# Nanobody design against a cyanobacterial endonuclease domain-containing protein

The target was an endonuclease domain-containing protein from Cyanobacteriota, possibly a single domain of it.

Target sequence: MTDLDLSLLSGRNRRIPEILLQRARELRLRQTTAECILWECLRSRRLHGFKFRRQHNIGRFIADFYCHEAKLVIELDGLVHKRQPEKDAERDAWMQACGLKVLRFENRRVFDDIEEVLEDIGRCLPG

Starting nanobody, numbered sequentially along the chain: QVQLVESGGGLVQPGGSLRLSCVASGFTLSEIIMNWFRQAPGKEREFVAGVILGESLPYYADSVKGRFTVSRDDAKNTVYLQMNSLKPEDTGVYYCKRLLGLLVPRLWGQGTQVTVSS

Here is the predicted structure of the unmutated complex.
Amino acid sequence: MTDLDLSLLSGRNRRIPEILLQRARELRLRQTTAECILWECLRSRRLHGFKFRRQHNIGRFIADFYCHEAKLVIELDGLVHKRQPEKDAERDAWMQACGLKVLRFENRRVFDDIEEVLEDIGRCLPG
Amino acid sequence: QVQLVESGGGLVQPGGSLRLSCVASGFTLSEIIMNWFRQAPGKEREFVAGVILGESLPYYADSVKGRFTVSRDDAKNTVYLQMNSLKPEDTGVYYCKRLLGLLVPRLWGQGTQVTVSS
Repeated sequence: MTDLDLSLLSGRNRRIPEILLQRARELRLRQTTAECILWECLRSRRLHGFKFRRQHNIGRFIADFYCHEAKLVIELDGLVHKRQPEKDAERDAWMQACGLKVLRFENRRVFDDIEEVLEDIGRCLPG
Repeated sequence: QVQLVESGGGLVQPGGSLRLSCVASGFTLSEIIMNWFRQAPGKEREFVAGVILGESLPYYADSVKGRFTVSRDDAKNTVYLQMNSLKPEDTGVYYCKRLLGLLVPRLWGQGTQVTVSS
């Protein structure tokens, strides 16, 4: 998501072009929807009986999804995440140093290839 | 017995409309995800549209946004796909599928044929 949500609009930018506002809303909706789709598939131990938590604190970071039994962190990458690749690499390195596995998926895969996403996650679960 | 049955396909001219139905048996349309996929001859199945029923949150492939609409009728245990402004590229067999986490490949119903041709 772009940061068009009025941080630059302290009363002097009277309007954001409608097409940019529409695109910002669409990007946020796609990111939220992808998270909801994957959560619906993971919640209530639906994936091989493992418990996943949503928006879980790990140190100073918040993981999109986390399974403690597998030490597995799952991250969904939207356009917002892609604008900070160096910070993502530092976060992933820190988590790996703590013994956590990190799987990262593009939001597009959740819409188009959700079964493959679930299979990839399943391969990282013990047993 | 869990079943999903698709219907409503047919032959239509470009620019026309069809409404597909996905009737569920053996479960209720709450707290699940229902997806529509399609498969054109010689191609892999592709995602078309879906809905997170617990949130009443529809979502669409880019190729159908603005033309297709997902809706539901809980009394009939049915999810609908309203397809407007149909194009020849929309031709294929349309399937609905329920998602409940990582499930062994689910029975794809027989599907319903949609053909868009002049």

All structures and binding effects here were computed, and none was checked by experiment.

## The CDR loops

Round 1 made G101E/R106A in CDR3, and predicted binding went down from the starting design. The pair added an acid and removed a base, making the loop more negative. Neither design could be placed reliably on the target, so no contact explained the loss.

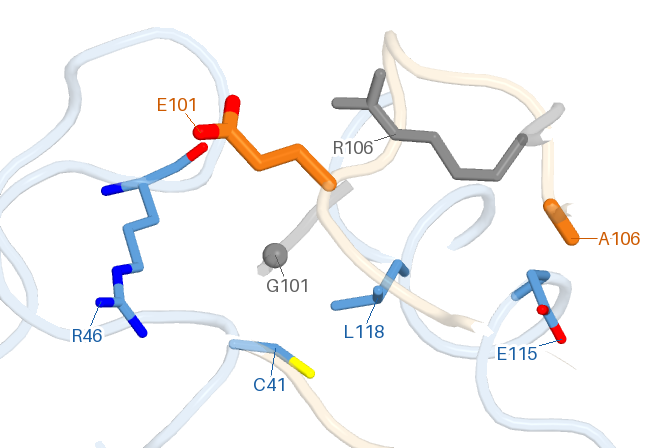
G101E/R106A near target Cys41, Arg46, Glu115 and Leu118, with old side chains in gray, new ones in orange and target residues in blue. Throughout, dashed lines are the polar contacts of just the one model drawn; only those that persist from model to model count as bonds in the text.

In round 2, the prediction was that E31Y/I33W would make binding weaker. Two bulky aromatics replaced an acid and a branched aliphatic residue in CDR1. The binding position was uncertain before and after, leaving the cause open.

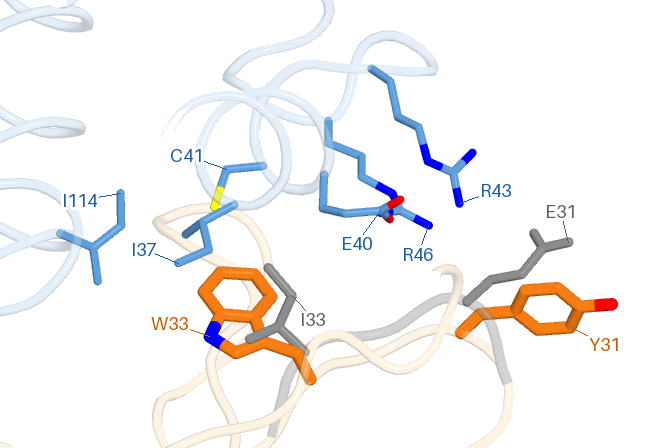
E31Y/I33W with target Ile37, Glu40, Arg43, Arg46 and Ile114.

With I52F/G101Y in place in round 3, the binder was predicted to underperform the running best, still the starting design. CDR2 gained a ring and CDR3 traded a flexible glycine for another ring, but there was again no dependable complex to interpret.

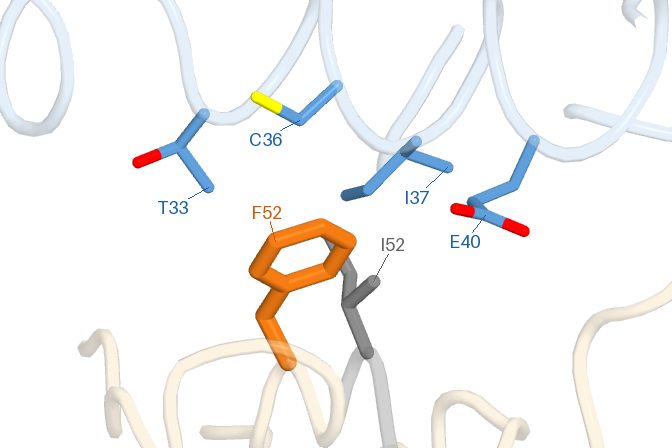
I52F with target Thr33, Cys36, Ile37 and Glu40.

Round 4 tried I32K/I33Y/K97L, which was computed to destabilize binding. It put a positive charge and an aromatic side chain into CDR1 and removed a positive charge from the base of CDR3. The binder's placement remained unresolved, and the starting design was kept.

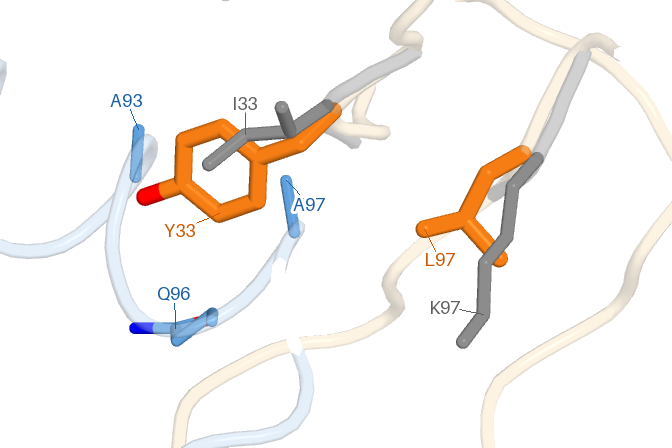
I33Y/K97L with target Ala93, Gln96 and Ala97, the old binder superimposed on the new pose.

Once E31A/I32L/L102D was introduced in round 5, binding was expected to increase relative to the running best. The binder now had a well-defined position. In CDR1, Ala31 made a backbone hydrogen bond to target Arg46, and Leu32 grazed target Glu40. In CDR3, Asp102 formed a hydrogen bond with target Arg46, main chain to main chain.

An aspartate might seem a natural charge partner for an arginine, but the modeled bond used neither side chain. The mutations may instead have helped the loops present their backbones to the target, though their shares could not be separated. All three were carried forward.

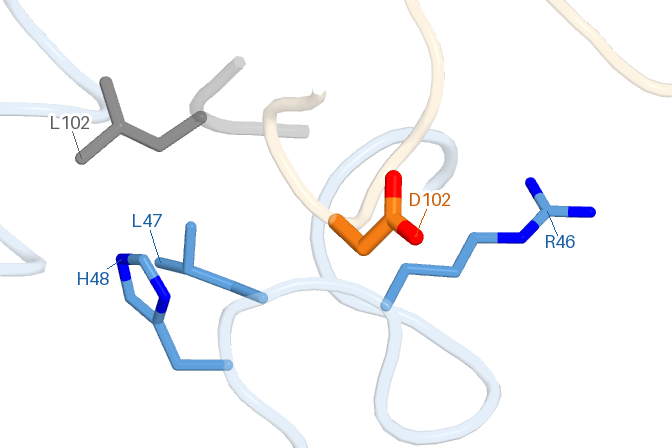
L102D with target Arg46, Leu47 and His48, the old binder superimposed on the new pose.

## The target helices and the Arg46 loop

Round 6 made L32T/L57F/G101N, and predicted binding stayed about the same. The shorter Thr32 in CDR1 lost leucine's light touch on target Glu40. In CDR2, Leu57 had rested on target Cys36, whereas Phe57 lay against target Thr33. In CDR3, Asn101 leaned on target Arg46, replacing glycine's backbone hydrogen bond with target Leu47. Binder Leu99 also came away from target Cys41. Gains may have offset losses, and the variant was not kept.

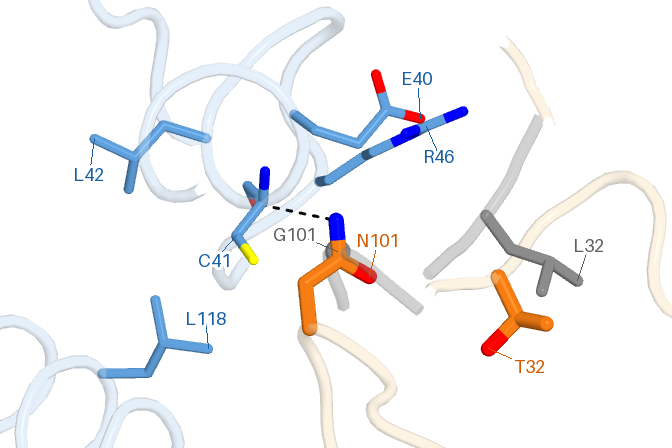
L32T/G101N with target Glu40, Cys41, Leu42, Arg46 and Leu118.

On the round 7 prediction, L57H/K97Q/L99M would weaken binding. In the running best, binder Leu57 touched target Cys36, binder Lys97 formed a salt bridge with target Glu115, and binder Leu99 sat among target Cys41, Ile114, Glu115 and Leu118. The variant could not be positioned with confidence. Neutral glutamine cannot form that salt bridge, a plausible cost, although either leucine replacement could also have mattered.

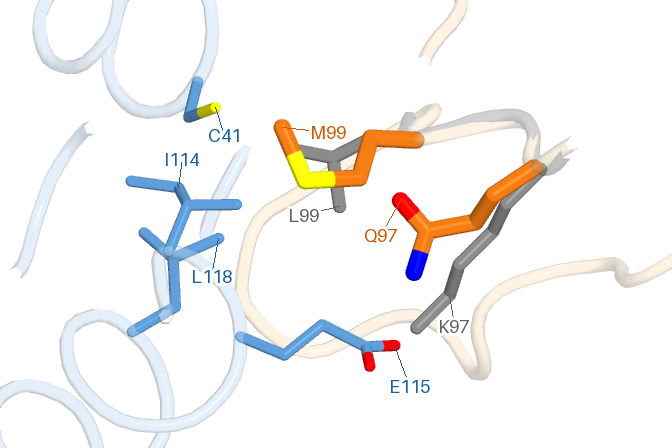
K97Q/L99M with target Cys41, Ile114, Glu115 and Leu118, the variant superimposed on the earlier pose.

With A31E/Y59W/L99Q in round 8, the binder roughly matched the running best in predicted binding. Binder Glu31 formed salt bridges with target Arg43 and Arg46 in place of alanine's backbone bond. In CDR2, Trp59 kept tyrosine's packing against target Thr33, Ile37 and Phe111 and added a hydrogen bond to that phenylalanine's backbone. Binder Leu103 also reached target Arg46.

Against this, the binder's polar Gln99 only skimmed target Ile114, Glu115 and Leu118. Binder Ile33 left target Ile37, binder Phe47 left target Phe111, and binder Arg106 lost its salt bridge with target Glu119. The new bonds apparently did no more than compensate, and the mutations were dropped.

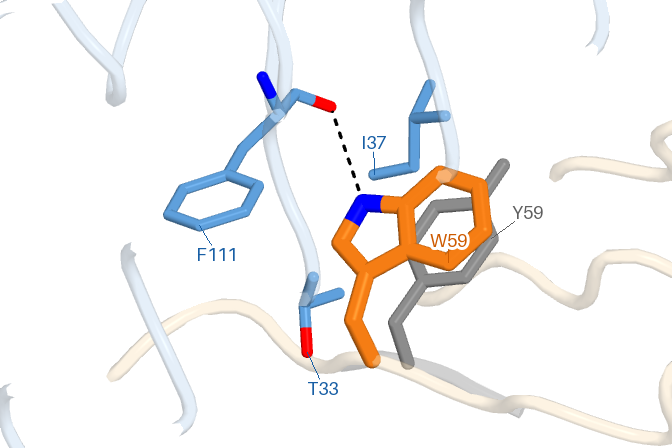
Y59W with target Thr33, Ile37 and Phe111.

Round 9 tried K97Y/L103N in CDR3, which was computed to be about neutral for binding. Binder Tyr97 still lay against target Glu115, with a hydrogen bond replacing the salt bridge, suggesting that an uncharged donor could serve there. Binder Leu103 had no consistent partner, whereas asparagine hydrogen-bonded to the backbone of target Arg46 and touched target His48. The round 5 design remained the running best.

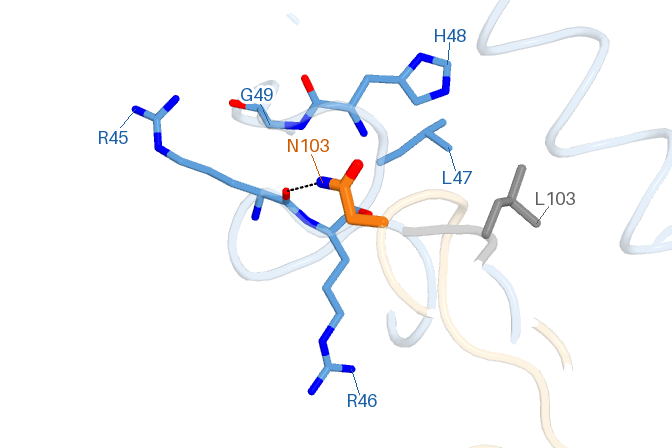
L103N with target Arg45 through Gly49, the old binder superimposed on the new pose.

Once L100E/G101E was introduced in round 10, binding was expected to fall far below the running best. Binder Leu100 had made no lasting contact, while binder Gly101 had shared a backbone hydrogen bond with target Leu47. The variant had no reliable placement. Adjacent glutamates may have repelled each other or been costly to remove from water, disturbing this stretch of CDR3.

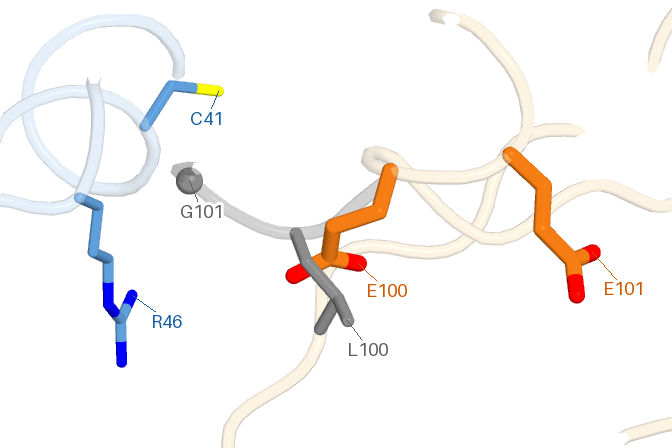
L100E/G101E with target Cys41 and Arg46, the variant superimposed on the earlier pose.

Round 11 made I52M/L103T, and predicted binding declined. In CDR2, Ile52 had fitted against target Cys36, Ile37 and Glu40, while binder Leu103 had no steady partner. The new complex was too uncertain to read. Since phenylalanine at binder position 52 had also been part of a losing variant, this helical surface may prefer isoleucine's compact, branched shape, though neither replacement was tested alone.

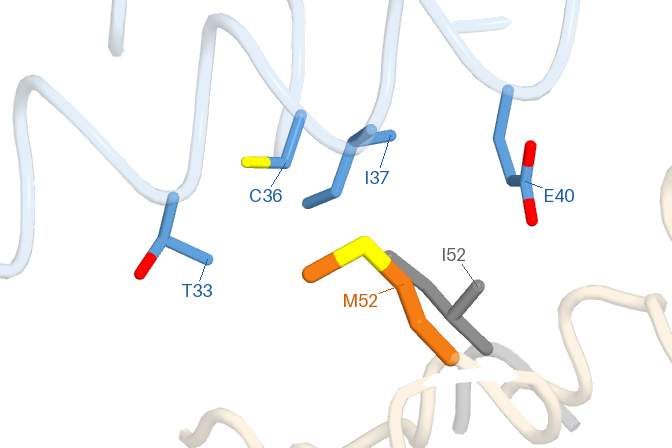
I52M with target Thr33, Cys36, Ile37 and Glu40.

In round 12, the prediction was that N35V/L99Y would make binding much weaker. Asn35 in CDR1 had only brushed target Ile114, while binder Leu99 occupied the largely hydrophobic patch around target Cys41, Ile114 and Leu118. No trustworthy pose emerged for the variant. Tyrosine may have been too bulky for that patch, or valine may have disturbed the binder's own packing. The running best was unchanged.

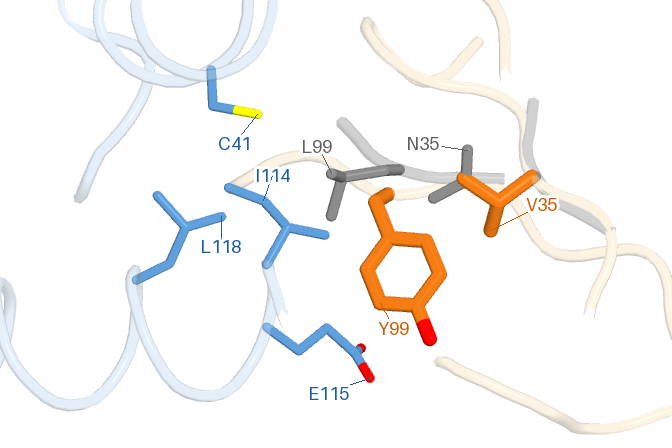
N35V/L99Y with target Cys41, Ile114, Glu115 and Leu118, the variant superimposed on the earlier pose.

## The surface from target Cys36 to Arg46

With G54R in place in round 13, the binder was predicted to outperform the running best by a wide margin. Gly54 in CDR2 had made no stable contact. Arginine stretched along target Glu40 and Arg43 and formed a salt bridge with the glutamate.

It also brought a positive charge close to target Arg43, and binder Phe47 lost its contact with target Asp112. The new salt bridge and packing presumably outweighed those costs. As the only mutation, G54R could be credited with the gain, and it was carried forward.

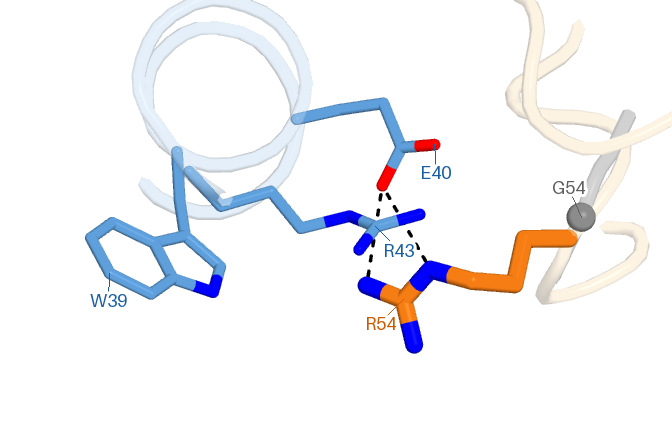
G54R with target Trp39, Glu40 and Arg43.

Round 14 tried L100G, which was computed to leave binding about unchanged. In the new running best, Leu100 in CDR3 rested on target Arg46, whereas glycine only grazed target Glu40 and Arg46. Packing was also lost between binder Arg54 and target Glu40, and between binder Leu99 and target Cys41. However, binder Glu55 no longer sat near the like charge of target Glu40, which may have compensated. The leucine was retained.

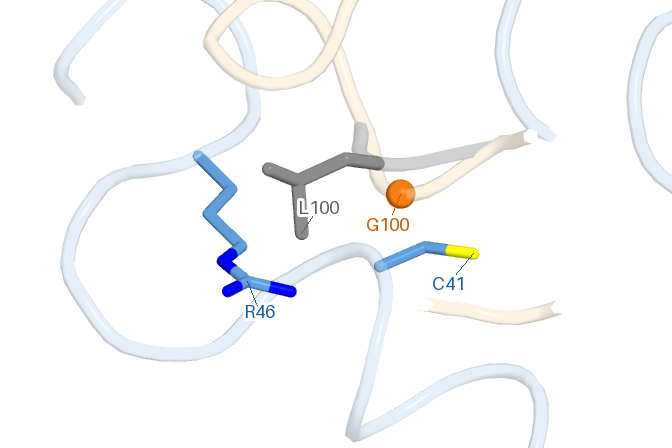
L100G with target Cys41 and Arg46.

Once L57V/L100G was introduced in round 15, binding was expected to decrease relative to the running best. Binder Val57 lost leucine's contact with target Cys36, and binder Gly100 traded packing on target Arg46 for slight contact with it and target Cys41. As in round 14, binder Arg54 stopped packing against target Glu40, and binder Glu55 moved away from that acid. Binder Arg106 also lost its salt bridge with target Glu115.

Because L100G alone had been neutral, the loss pointed to L57V, at least in this combination. Valine was probably too short to reach a helix that both leucine and phenylalanine had touched.

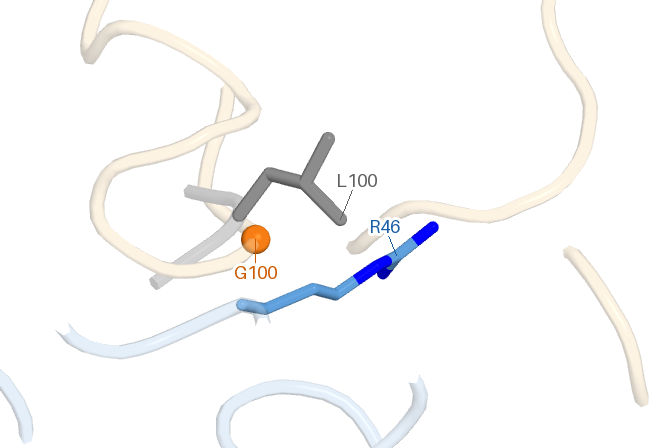
L100G with target Arg46.

## Around target Ile37, Ile114 and Glu115, and the periphery

Round 16 made A31P/R106S, and predicted binding went down. Binder Pro31 lost alanine's backbone hydrogen bond to target Arg46, keeping only glancing contact with it and target Glu40. In CDR3, Arg106 had formed salt bridges with target Glu115 and Glu119, whereas the short, neutral serine scarcely reached the former. Binder Ile33 also left target Ile37. Either the lost charge pairing or proline's constraint on CDR1 could have been responsible.

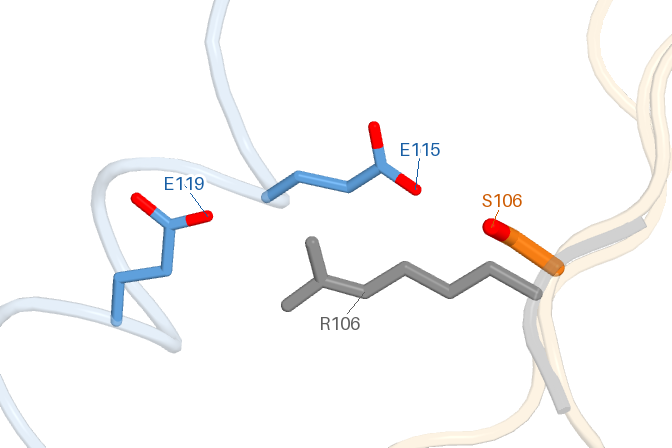
R106S with target Glu115 and Glu119.

On the round 17 prediction, I33L/G101E would make binding much stronger. In CDR1, Ile33 had touched target Ile37 and Glu40, whereas leucine spanned target Ile37 and Ile114, a more fully hydrophobic setting. Binder Gly101 had by then made only faint contact with target Cys41, Arg46 and Leu118, and glutamate merely brushed the arginine.

Elsewhere, binder Leu32 gained packing against target Arg46, and the binder's framework residues Phe37 and Phe47 met target Asp112. Binder Ala31 lost its backbone bond, while binder Lys97 and Leu99 stopped packing against target Glu115 and Cys41, respectively. The contacts suggested that leucine helped reseat the binder, but neither mutation was isolated. Both were carried forward, even though G101E had appeared in losing variants in rounds 1 and 10.

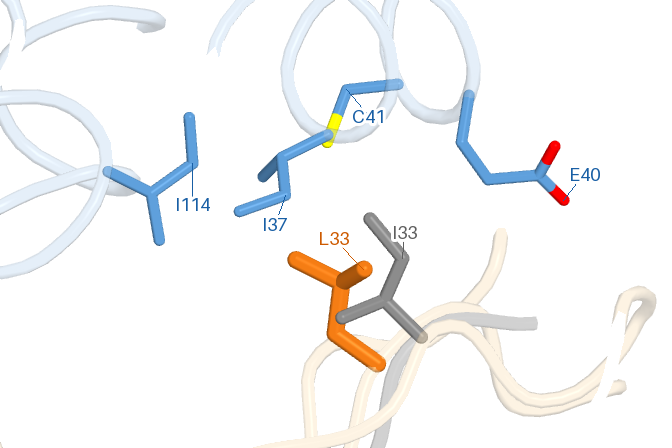
I33L with target Ile37, Glu40, Cys41 and Ile114.

With L53V in place in round 18, the binder was predicted to roughly match the running best. Neither side chain at this CDR2 position engaged the target consistently, which probably explained the lack of effect. The mutation was not kept.

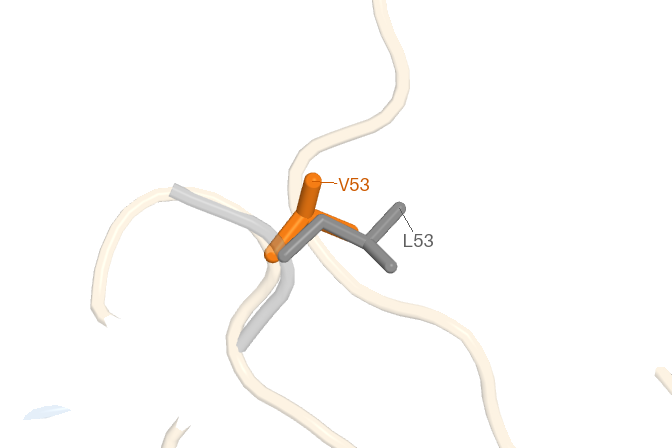
L53V, with no target residue close enough to be drawn.

## The interface as a whole

The best design was that of round 17, carrying E31A/I32L/I33L/G54R/G101E/L102D. It had a confidently modeled interface and was predicted to bind far better than the start.

Final sequence: QVQLVESGGGLVQPGGSLRLSCVASGFTLSALLMNWFRQAPGKEREFVAGVILRESLPYYADSVKGRFTVSRDDAKNTVYLQMNSLKPEDTGVYYCKRLLEDLVPRLWGQGTQVTVSS

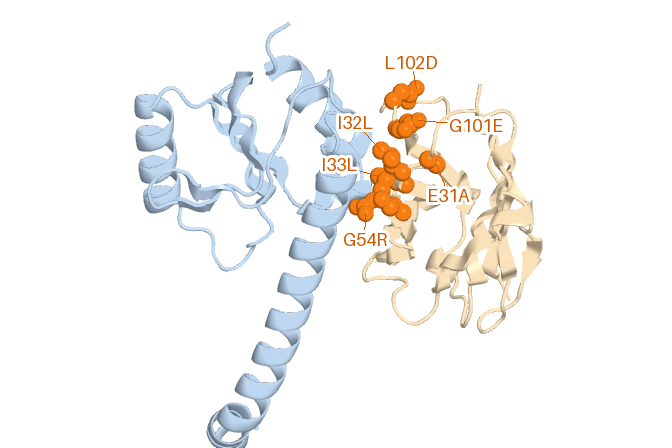
The final complex, with the target in pale blue, the binder in pale orange and side chains that differ from the start as orange spheres.

The predictions favored hydrophobic coverage of the target's helices. Binder Leu33, Ile52, Leu57 and an aromatic at position 59 covered the surface formed by target Thr33, Cys36, Ile37, Phe111 and Ile114, with binder Phe37 and Phe47 against target Asp112. Binder Leu32 and Leu103 rested on target Arg46, the latter also reaching target Cys41, Leu47 and Leu118, and binder Pro105 lay on target Glu115.

Around that surface, the models favored complementary charges. The clearest case was binder Arg54 with target Glu40, accompanied by binder Asp62 with target Arg30 and binder Lys97 with target Glu115, where a hydrogen-bonding tyrosine also seemed tolerable.

The predictions argued against shortening binder Leu57 to valine. With less certainty, because the mutations came in groups, they also disfavored aromatics at binder positions 33, 52 and 99, methionine at 52, paired glutamates at 100 and 101, and replacing binder Lys97 with leucine or glutamine or binder Arg106 with a small neutral residue.